Researcher: Which surface does this nanobody cover on its target, a helix-turn-helix domain-containing protein from Kiloniella?

The target sequence is: MQQKNTPHPVDCYVGKKLRMRRTILGISQAELADQVGISAQQVQKYEAATNRISVSKLWDFSKALNTTTEYFFRGYKD

The starting binder is: EVQLQASGGGLVQAGGSLRLSCAASGSTLDIVSRAWYRQSPGKERELVAKSKGIKITYADSVKGRFTISNDAAKNTVDLQMNSLKPEDTAVYYCNAQVVRYRGGGYSIPEVWGQGTQVTVSS

The predicted pose of the binder on its target:
Amino acid sequence: MQQKNTPHPVDCYVGKKLRMRRTILGISQAELADQVGISAQQVQKYEAATNRISVSKLWDFSKALNTTTEYFFRGYKD
Amino acid sequence: EVQLQASGGGLVQAGGSLRLSCAASGSTLDIVSRAWYRQSPGKERELVAKSKGIKITYADSVKGRFTISNDAAKNTVDLQMNSLKPEDTAVYYCNAQVVRYRGGGYSIPEVWGQGTQVTVSS
């Protein structure tokens, strides 16, 4: 497995929040990917923070998961 | 403690409309699902409409007449009730599942609001 750069802590947190919300709603990575028009592998990478999530994609995720963009930052502490 | 506040009930003539609203207390709530139930005299409480993520479910008796909608930013869920019939007379209750974080884990308890009376006269 190739070594990746260390992601920014905020990107890691957002990825974890994405996975948490998706899992709590009972939605698979594939189902979420279909909803926002990307591959399941892309969703996996976003959740693991091996890809950065653009602001526009974060907005798309907030709508697909019936939440706000603010949700992804709730509870984050430096 | 999370509390739900329902409003919008009342008396209306058959064929009329009402809009129920349910607001959840708190500014940082992680709401998983929102639902409206109703209970008529002598009957068991029944699901009217439920929203979980993008999935919406309606009781057969209200399909096409009632519409559930929610505002994630305001933590509200509304039930627009059109073409009301006397058989829609009931106490309407809002319900939500809200994530509660505790000790590094979480749970998803159900929360119920107080009922609001809807009466449809012929």

Modeller: It covers a mostly helical patch, with target M20, R21, I24 and L25 in one stretch and A64, N66, T67, Y71 and R74 in another. Numbering runs sequentially along each chain, without an antibody scheme. All structures and binding outcomes here are computed predictions, and none has been measured.

Researcher: In the first round, is E110D likely to make the binder stickier toward the target?

Modeller: No, likely less sticky. Binder E110, in CDR3, has no lasting contact with the target. Aspartate keeps the charge on a shorter side chain, yet the variant cannot be placed reliably on the target. The contacts do not explain why, and the starting design remains the running best.

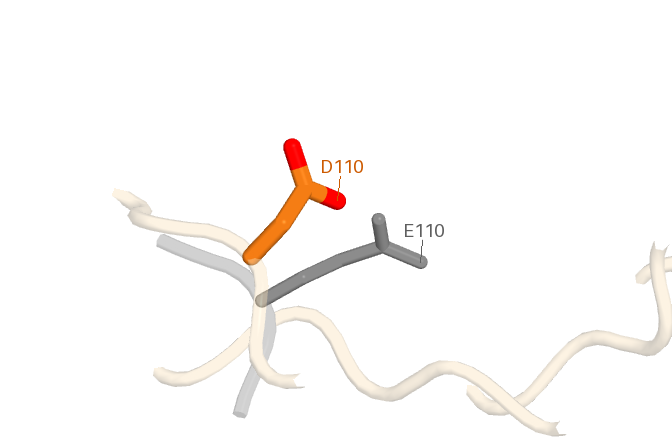
E110D has no target residue near enough to draw; close-ups show the old side chain in gray, the new one in orange and target residues in blue. In every panel, a dashed line is a polar contact in that particular model; a bond that most other predictions lack is treated as absent in the text.

Researcher: So if I introduce D30W, does binding go down?

Modeller: Yes, it is predicted to drop sharply. Binder D30, in CDR1, rests against target Y71 and forms a salt bridge with target R74. With tryptophan, no convincing complex emerges. A bulky, neutral ring may be a poor match for a site that accommodates an acidic side chain.

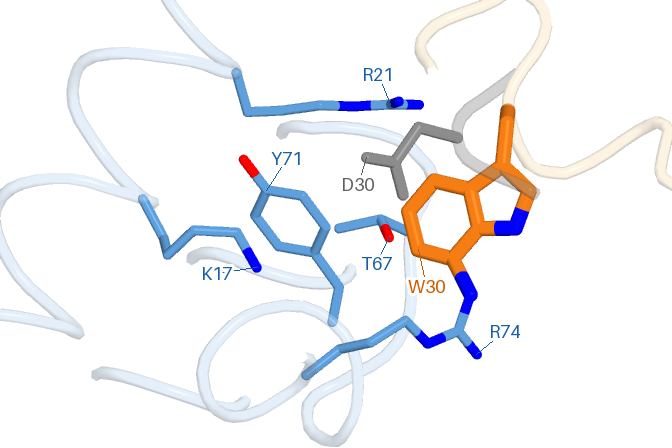
D30W is shown with target K17, R21, T67, Y71 and R74.

Researcher: If you tried G53V, what outcome for binding would you anticipate?

Modeller: A predicted decline. Binder G53, in CDR2, only grazes target L25 and N66, and with valine the binder's placement becomes uncertain. The branched side chain may need room that this spot lacks.

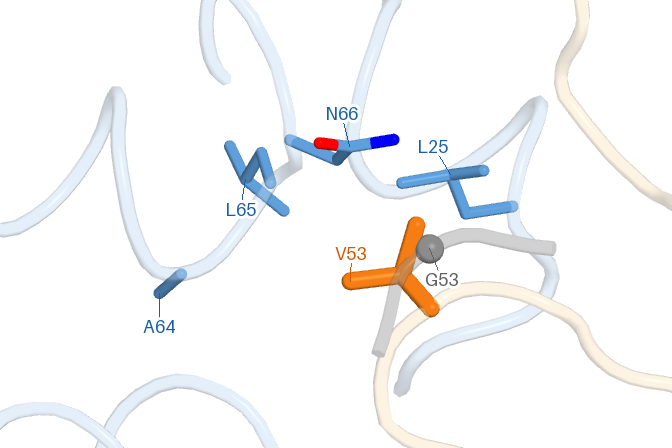
G53V is shown with target L25, A64, L65 and N66.

Researcher: Is G53S likely to make the binder stickier?

Modeller: No, likely less sticky. Serine is small and polar, yet glycine's light contacts with target L25 and N66 again give way to an unsettled complex. That suggests the trouble goes beyond bulk, perhaps to a backbone shape that glycine adopts more easily.

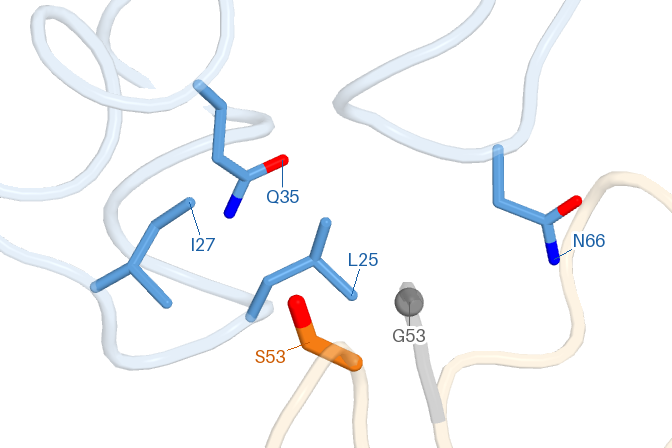
G53S is shown with target L25, I27, Q35 and N66.

Researcher: If I introduce G53L, does binding go down?

Modeller: Yes, predicted binding drops. Leucine could in principle turn the glancing contact with target L25 into hydrophobic packing, but no dependable arrangement appears. Limited space or backbone strain could account for this too.

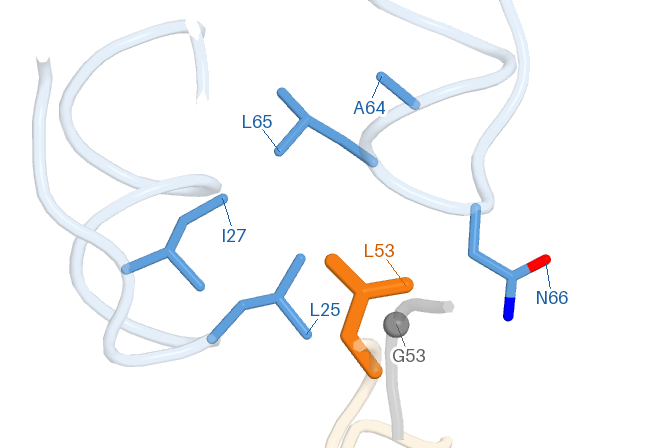
G53L is shown with target L25, I27, A64, L65 and N66.

Researcher: What would you anticipate from D30Y?

Modeller: A large decline in predicted binding. Where aspartate meets target Y71 and pairs with target R74, tyrosine leaves the binder without a clear position. Its hydroxyl can form hydrogen bonds, but a neutral phenol seems a poor substitute for a carboxylate here.

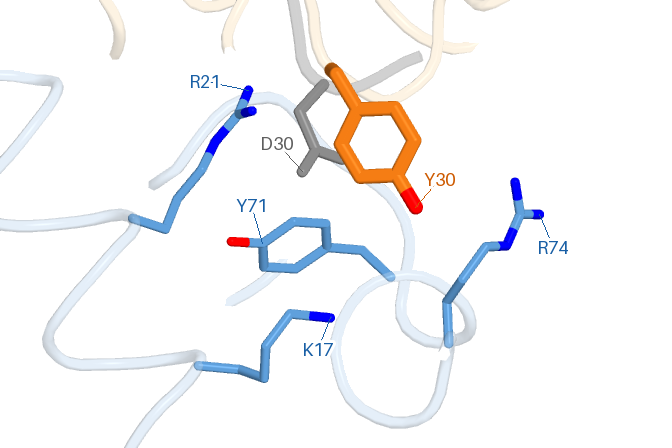
D30Y is shown with target K17, R21, Y71 and R74.

Researcher: Are I54L and Y101W together likely to make the binder stickier?

Modeller: No, likely far less sticky. Binder I54 in CDR2 sits against target A64, and binder Y101 in CDR3 against target M20. The replacements stay aliphatic and aromatic respectively, but change shape, and the complex is no longer reliably defined. Either or both could be responsible.

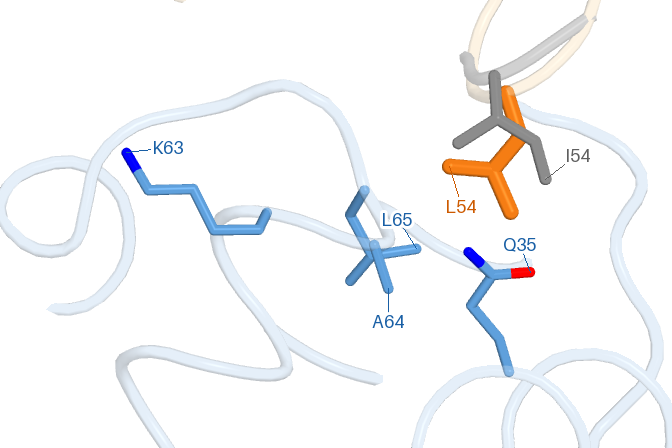
I54L is shown with target Q35, K63, A64 and L65, with the variant overlaid on the earlier design's pose.

Researcher: So if I introduce T28Q, does binding go down?

Modeller: No, it is predicted to go up. Binder T28, in CDR1, just brushes target R74. Glutamine lies against that arginine, makes a backbone hydrogen bond with it, and also hydrogen bonds to target E70. Its longer polar side chain probably supplies reach that threonine lacks. The T28Q design becomes the running best.

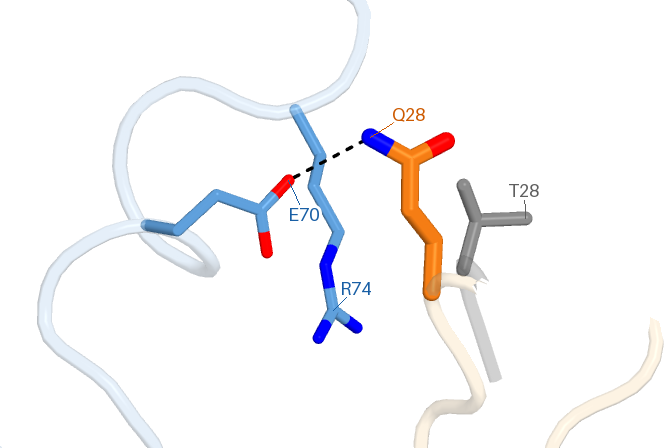
T28Q is shown with target E70 and R74.

Researcher: If you tried L29F on that design, what would you anticipate?

Modeller: A predicted decline. Binder L29, in CDR1, has a backbone hydrogen bond to target R74, whereas phenylalanine hardly meets that residue. Binder Q28 also loses its backbone bond to target R74, and binder framework residue N70 loses its hydrogen bond to target N66. The ring may shift how the loop sits.

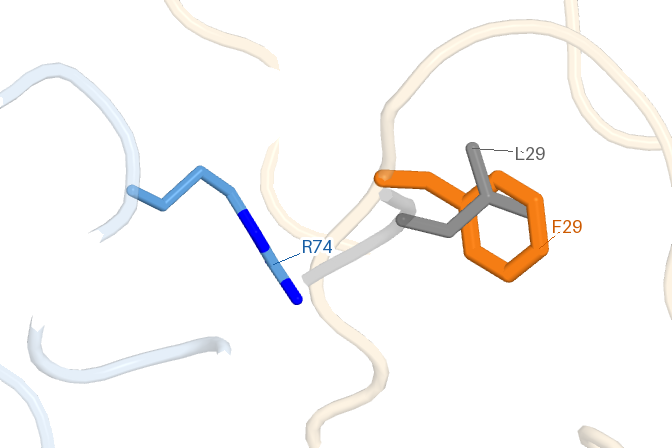
L29F is shown with target R74.

Researcher: Is D30Y with Y106E likely to make the binder stickier?

Modeller: No, likely far less sticky. In the running best, binder D30 touches target Y71 and now forms its salt bridge with target R21, while binder Y106 in CDR3 leans on target I24. The variant has no trustworthy placement. Glutamate is an unpromising partner for isoleucine, but D30Y alone is already very damaging in the starting design, so the share of Y106E is unclear.

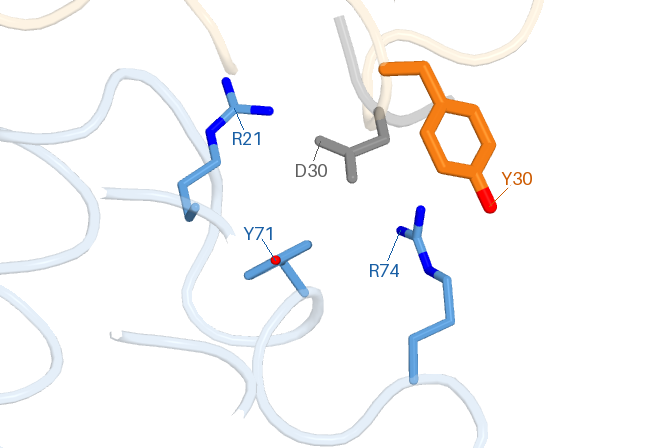
D30Y is shown with target R21, Y71 and R74.

Researcher: If I introduce L29K, does binding go down?

Modeller: Yes, it is expected to drop. Lysine keeps the backbone hydrogen bond that leucine makes to target R74, so the contacts do not explain the result. Adding positive charge near an arginine is one possible cost.

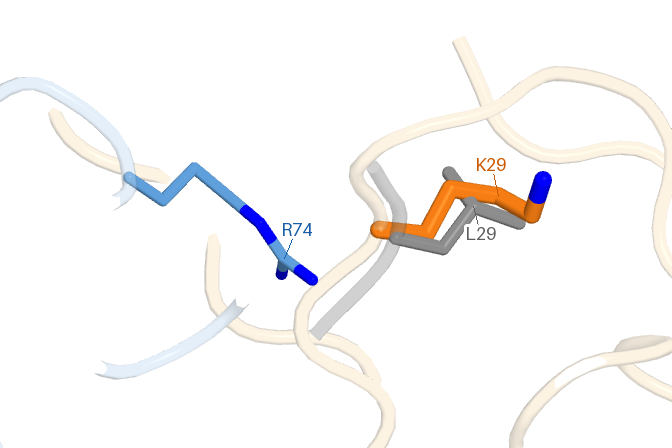
L29K is shown with target R74.

Researcher: What outcome would you anticipate from V32I with Y106L?

Modeller: A decline in modelled binding. Binder V32 in CDR1 and Y106 both press against target I24. Isoleucine maintains its contact, but leucine scarcely reaches, and binder Q28 loses its hydrogen bonds and packing at target E70 and R74. Poorer coverage of target I24 may alter how the binder sits, though the two replacements cannot be separated.

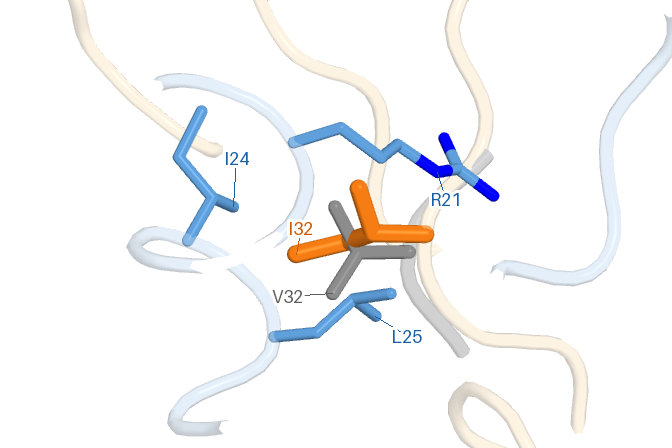
V32I is shown with target R21, I24 and L25.

Researcher: Are Q28F and Y106P likely to make the binder stickier?

Modeller: No, likely less sticky. Binder F28 lies against target E70 and R74 and retains the backbone bond to the arginine, but its ring cannot make glutamine's hydrogen bond to the glutamate. Proline gives up tyrosine's contact with target I24, and binder I54 comes away from target A64. Any of these losses could contribute.

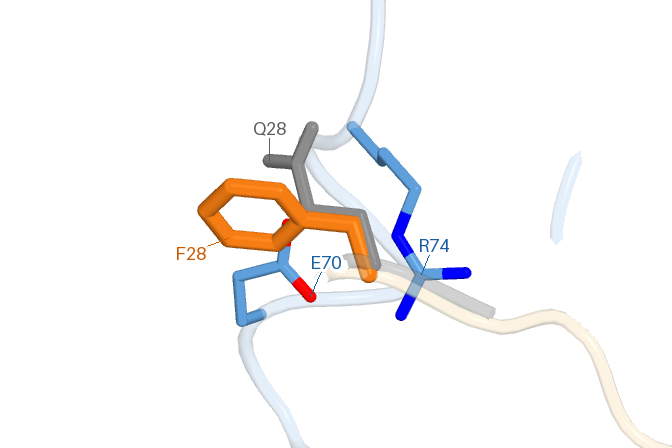
Q28F is shown with target E70 and R74.

Researcher: So if I introduce V32G, does binding go down?

Modeller: Yes, predicted binding drops. Valine rests on target I24, while glycine only skims target R21, I24 and L25. Binder I108 picks up contact with target I24, and binder N70 trades its hydrogen bond to target N66 for packing. These adjustments apparently do not make up for the missing hydrophobic side chain.

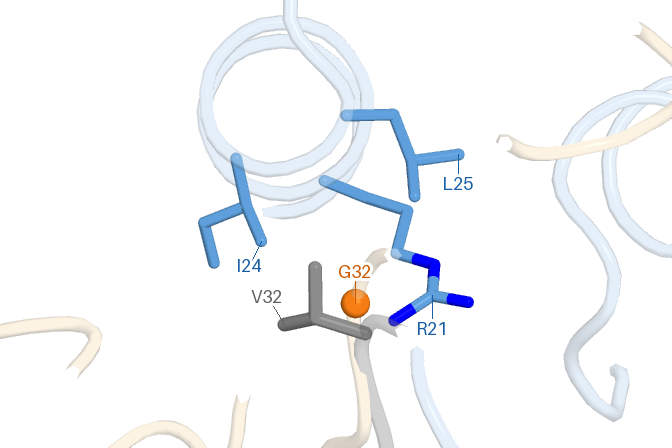
V32G is shown with target R21, I24 and L25.

Researcher: If you tried D30Y alone on the running best, what would you anticipate?

Modeller: A large predicted decline. Aspartate's salt bridge to target R21 and contact with target Y71 give way to a poorly defined complex. Tyrosine thus appears unsuitable with or without T28Q, and needs no second replacement to do this much harm.

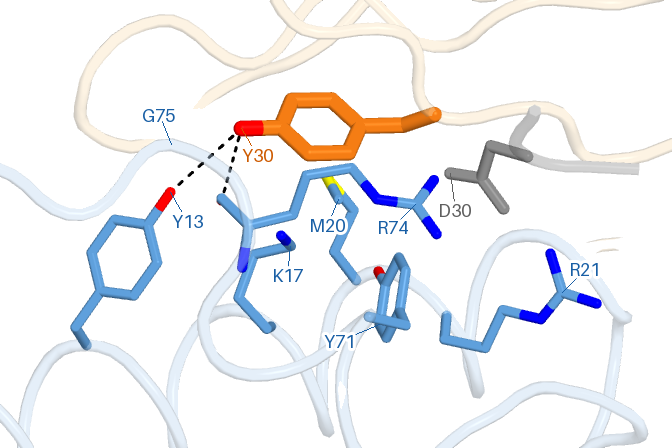
D30Y is shown among target residues including K17, M20, R21, Y71 and R74.

Researcher: Are D30E and Q97E together likely to make the binder stickier?

Modeller: Yes, likely stickier. Binder E30 still sits against target Y71, though it lacks aspartate's salt bridge to target R21. Binder position 97, in CDR3, has no persistent target contact before or after. Added negative charge might suit this arginine-bearing surface, but the contacts do not explain the gain, and neither replacement can take the credit alone. Both join T28Q in the running best.

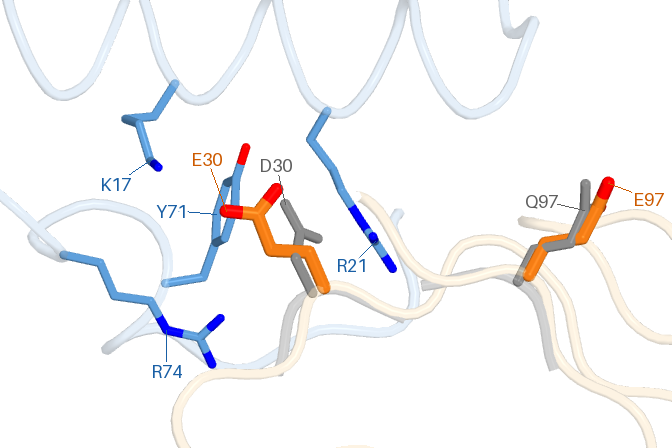
The D30E and Q97E variant is shown with target K17, R21, Y71 and R74.

Researcher: If I introduce G53L into this design, does binding go down?

Modeller: Yes, it is predicted to drop steeply. Binder G53 here lightly contacts target L25, I27 and N66, and leucine again leaves no credible bound arrangement. The apparent need for glycine persists despite the replacements elsewhere.

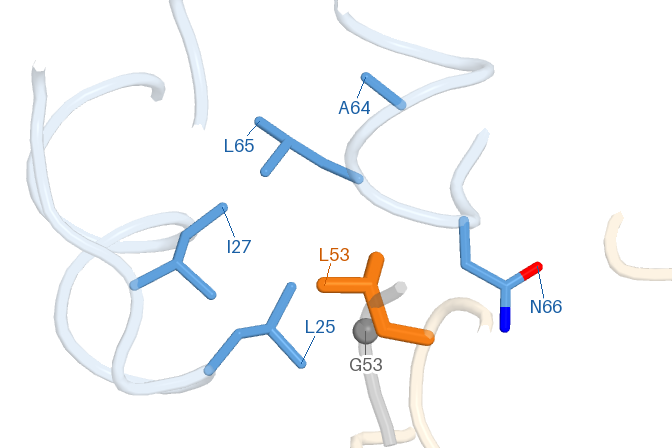
G53L is shown with target L25, I27, A64, L65 and N66.

Researcher: What outcome would you anticipate from R34M?

Modeller: A predicted improvement. Binder R34, in CDR1, has only a marginal contact with target N66, and methionine has no stable target contact at all. No new contact at this position explains the gain, although removing a positive charge may ease repulsion from the target's basic residues. R34M is carried into the running best.

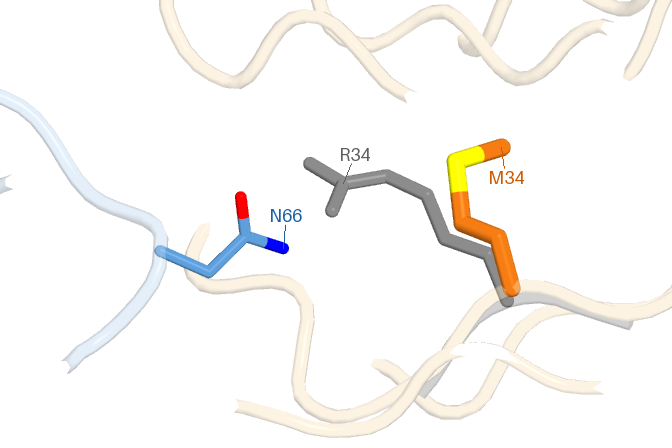
R34M is shown with target N66.

Researcher: Which design comes out best overall?

Modeller: The one carrying T28Q, D30E, R34M and Q97E. Its predicted binding is far better than that of the starting design, with moderate confidence in the modelled interface.

Its sequence is: EVQLQASGGGLVQAGGSLRLSCAASGSQLEIVSMAWYRQSPGKERELVAKSKGIKITYADSVKGRFTISNDAAKNTVDLQMNSLKPEDTAVYYCNAEVVRYRGGGYSIPEVWGQGTQVTVSS

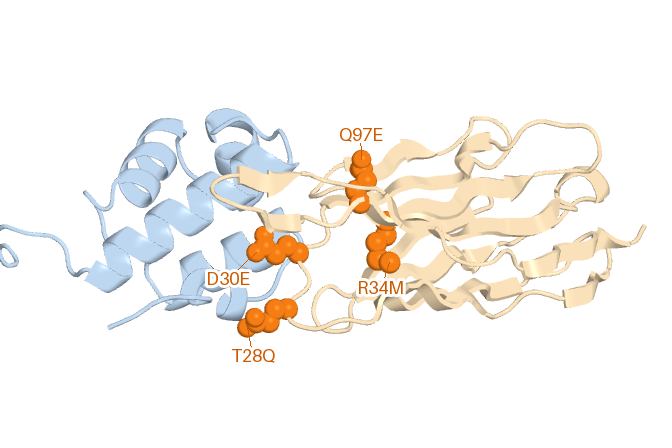
The final complex shows the target in pale blue and the binder in pale orange, with side chains that differ from the start as orange spheres.

Researcher: What does this target want from a binder?

Modeller: In the binder's CDR1, the predictions favor glutamine at 28 against target R74, leucine at 29, and an acidic side chain at 30 against target Y71. Binder L29 and I31 make backbone hydrogen bonds to target R74 and R21 respectively. The final model shows neither a salt bridge from binder position 30 nor the hydrogen bonds from binder Q28, so those particular bonds may be dispensable.

Binder V99 and Y106 cover target I24 with hydrophobic surface. In the binder's CDR2, K52 lies on target L25, I54 meets target Q35 and A64, and K55 forms a salt bridge with target E31. The framework contributes too, with binder N70 hydrogen bonding to target N66 and binder A72 against target N66 and T67. Several of these positions are never varied, so their preferences remain open.

The predictions favor keeping glycine at binder position 53 and avoiding aromatic rings at 30, phenylalanine or lysine at 29, and glycine at 32. They also lean toward keeping binder I54, Y101 and Y106, though that evidence comes only from paired replacements. A less positive binder may be favored as well, but that is an inference from the charge changes, with no direct contact to support it.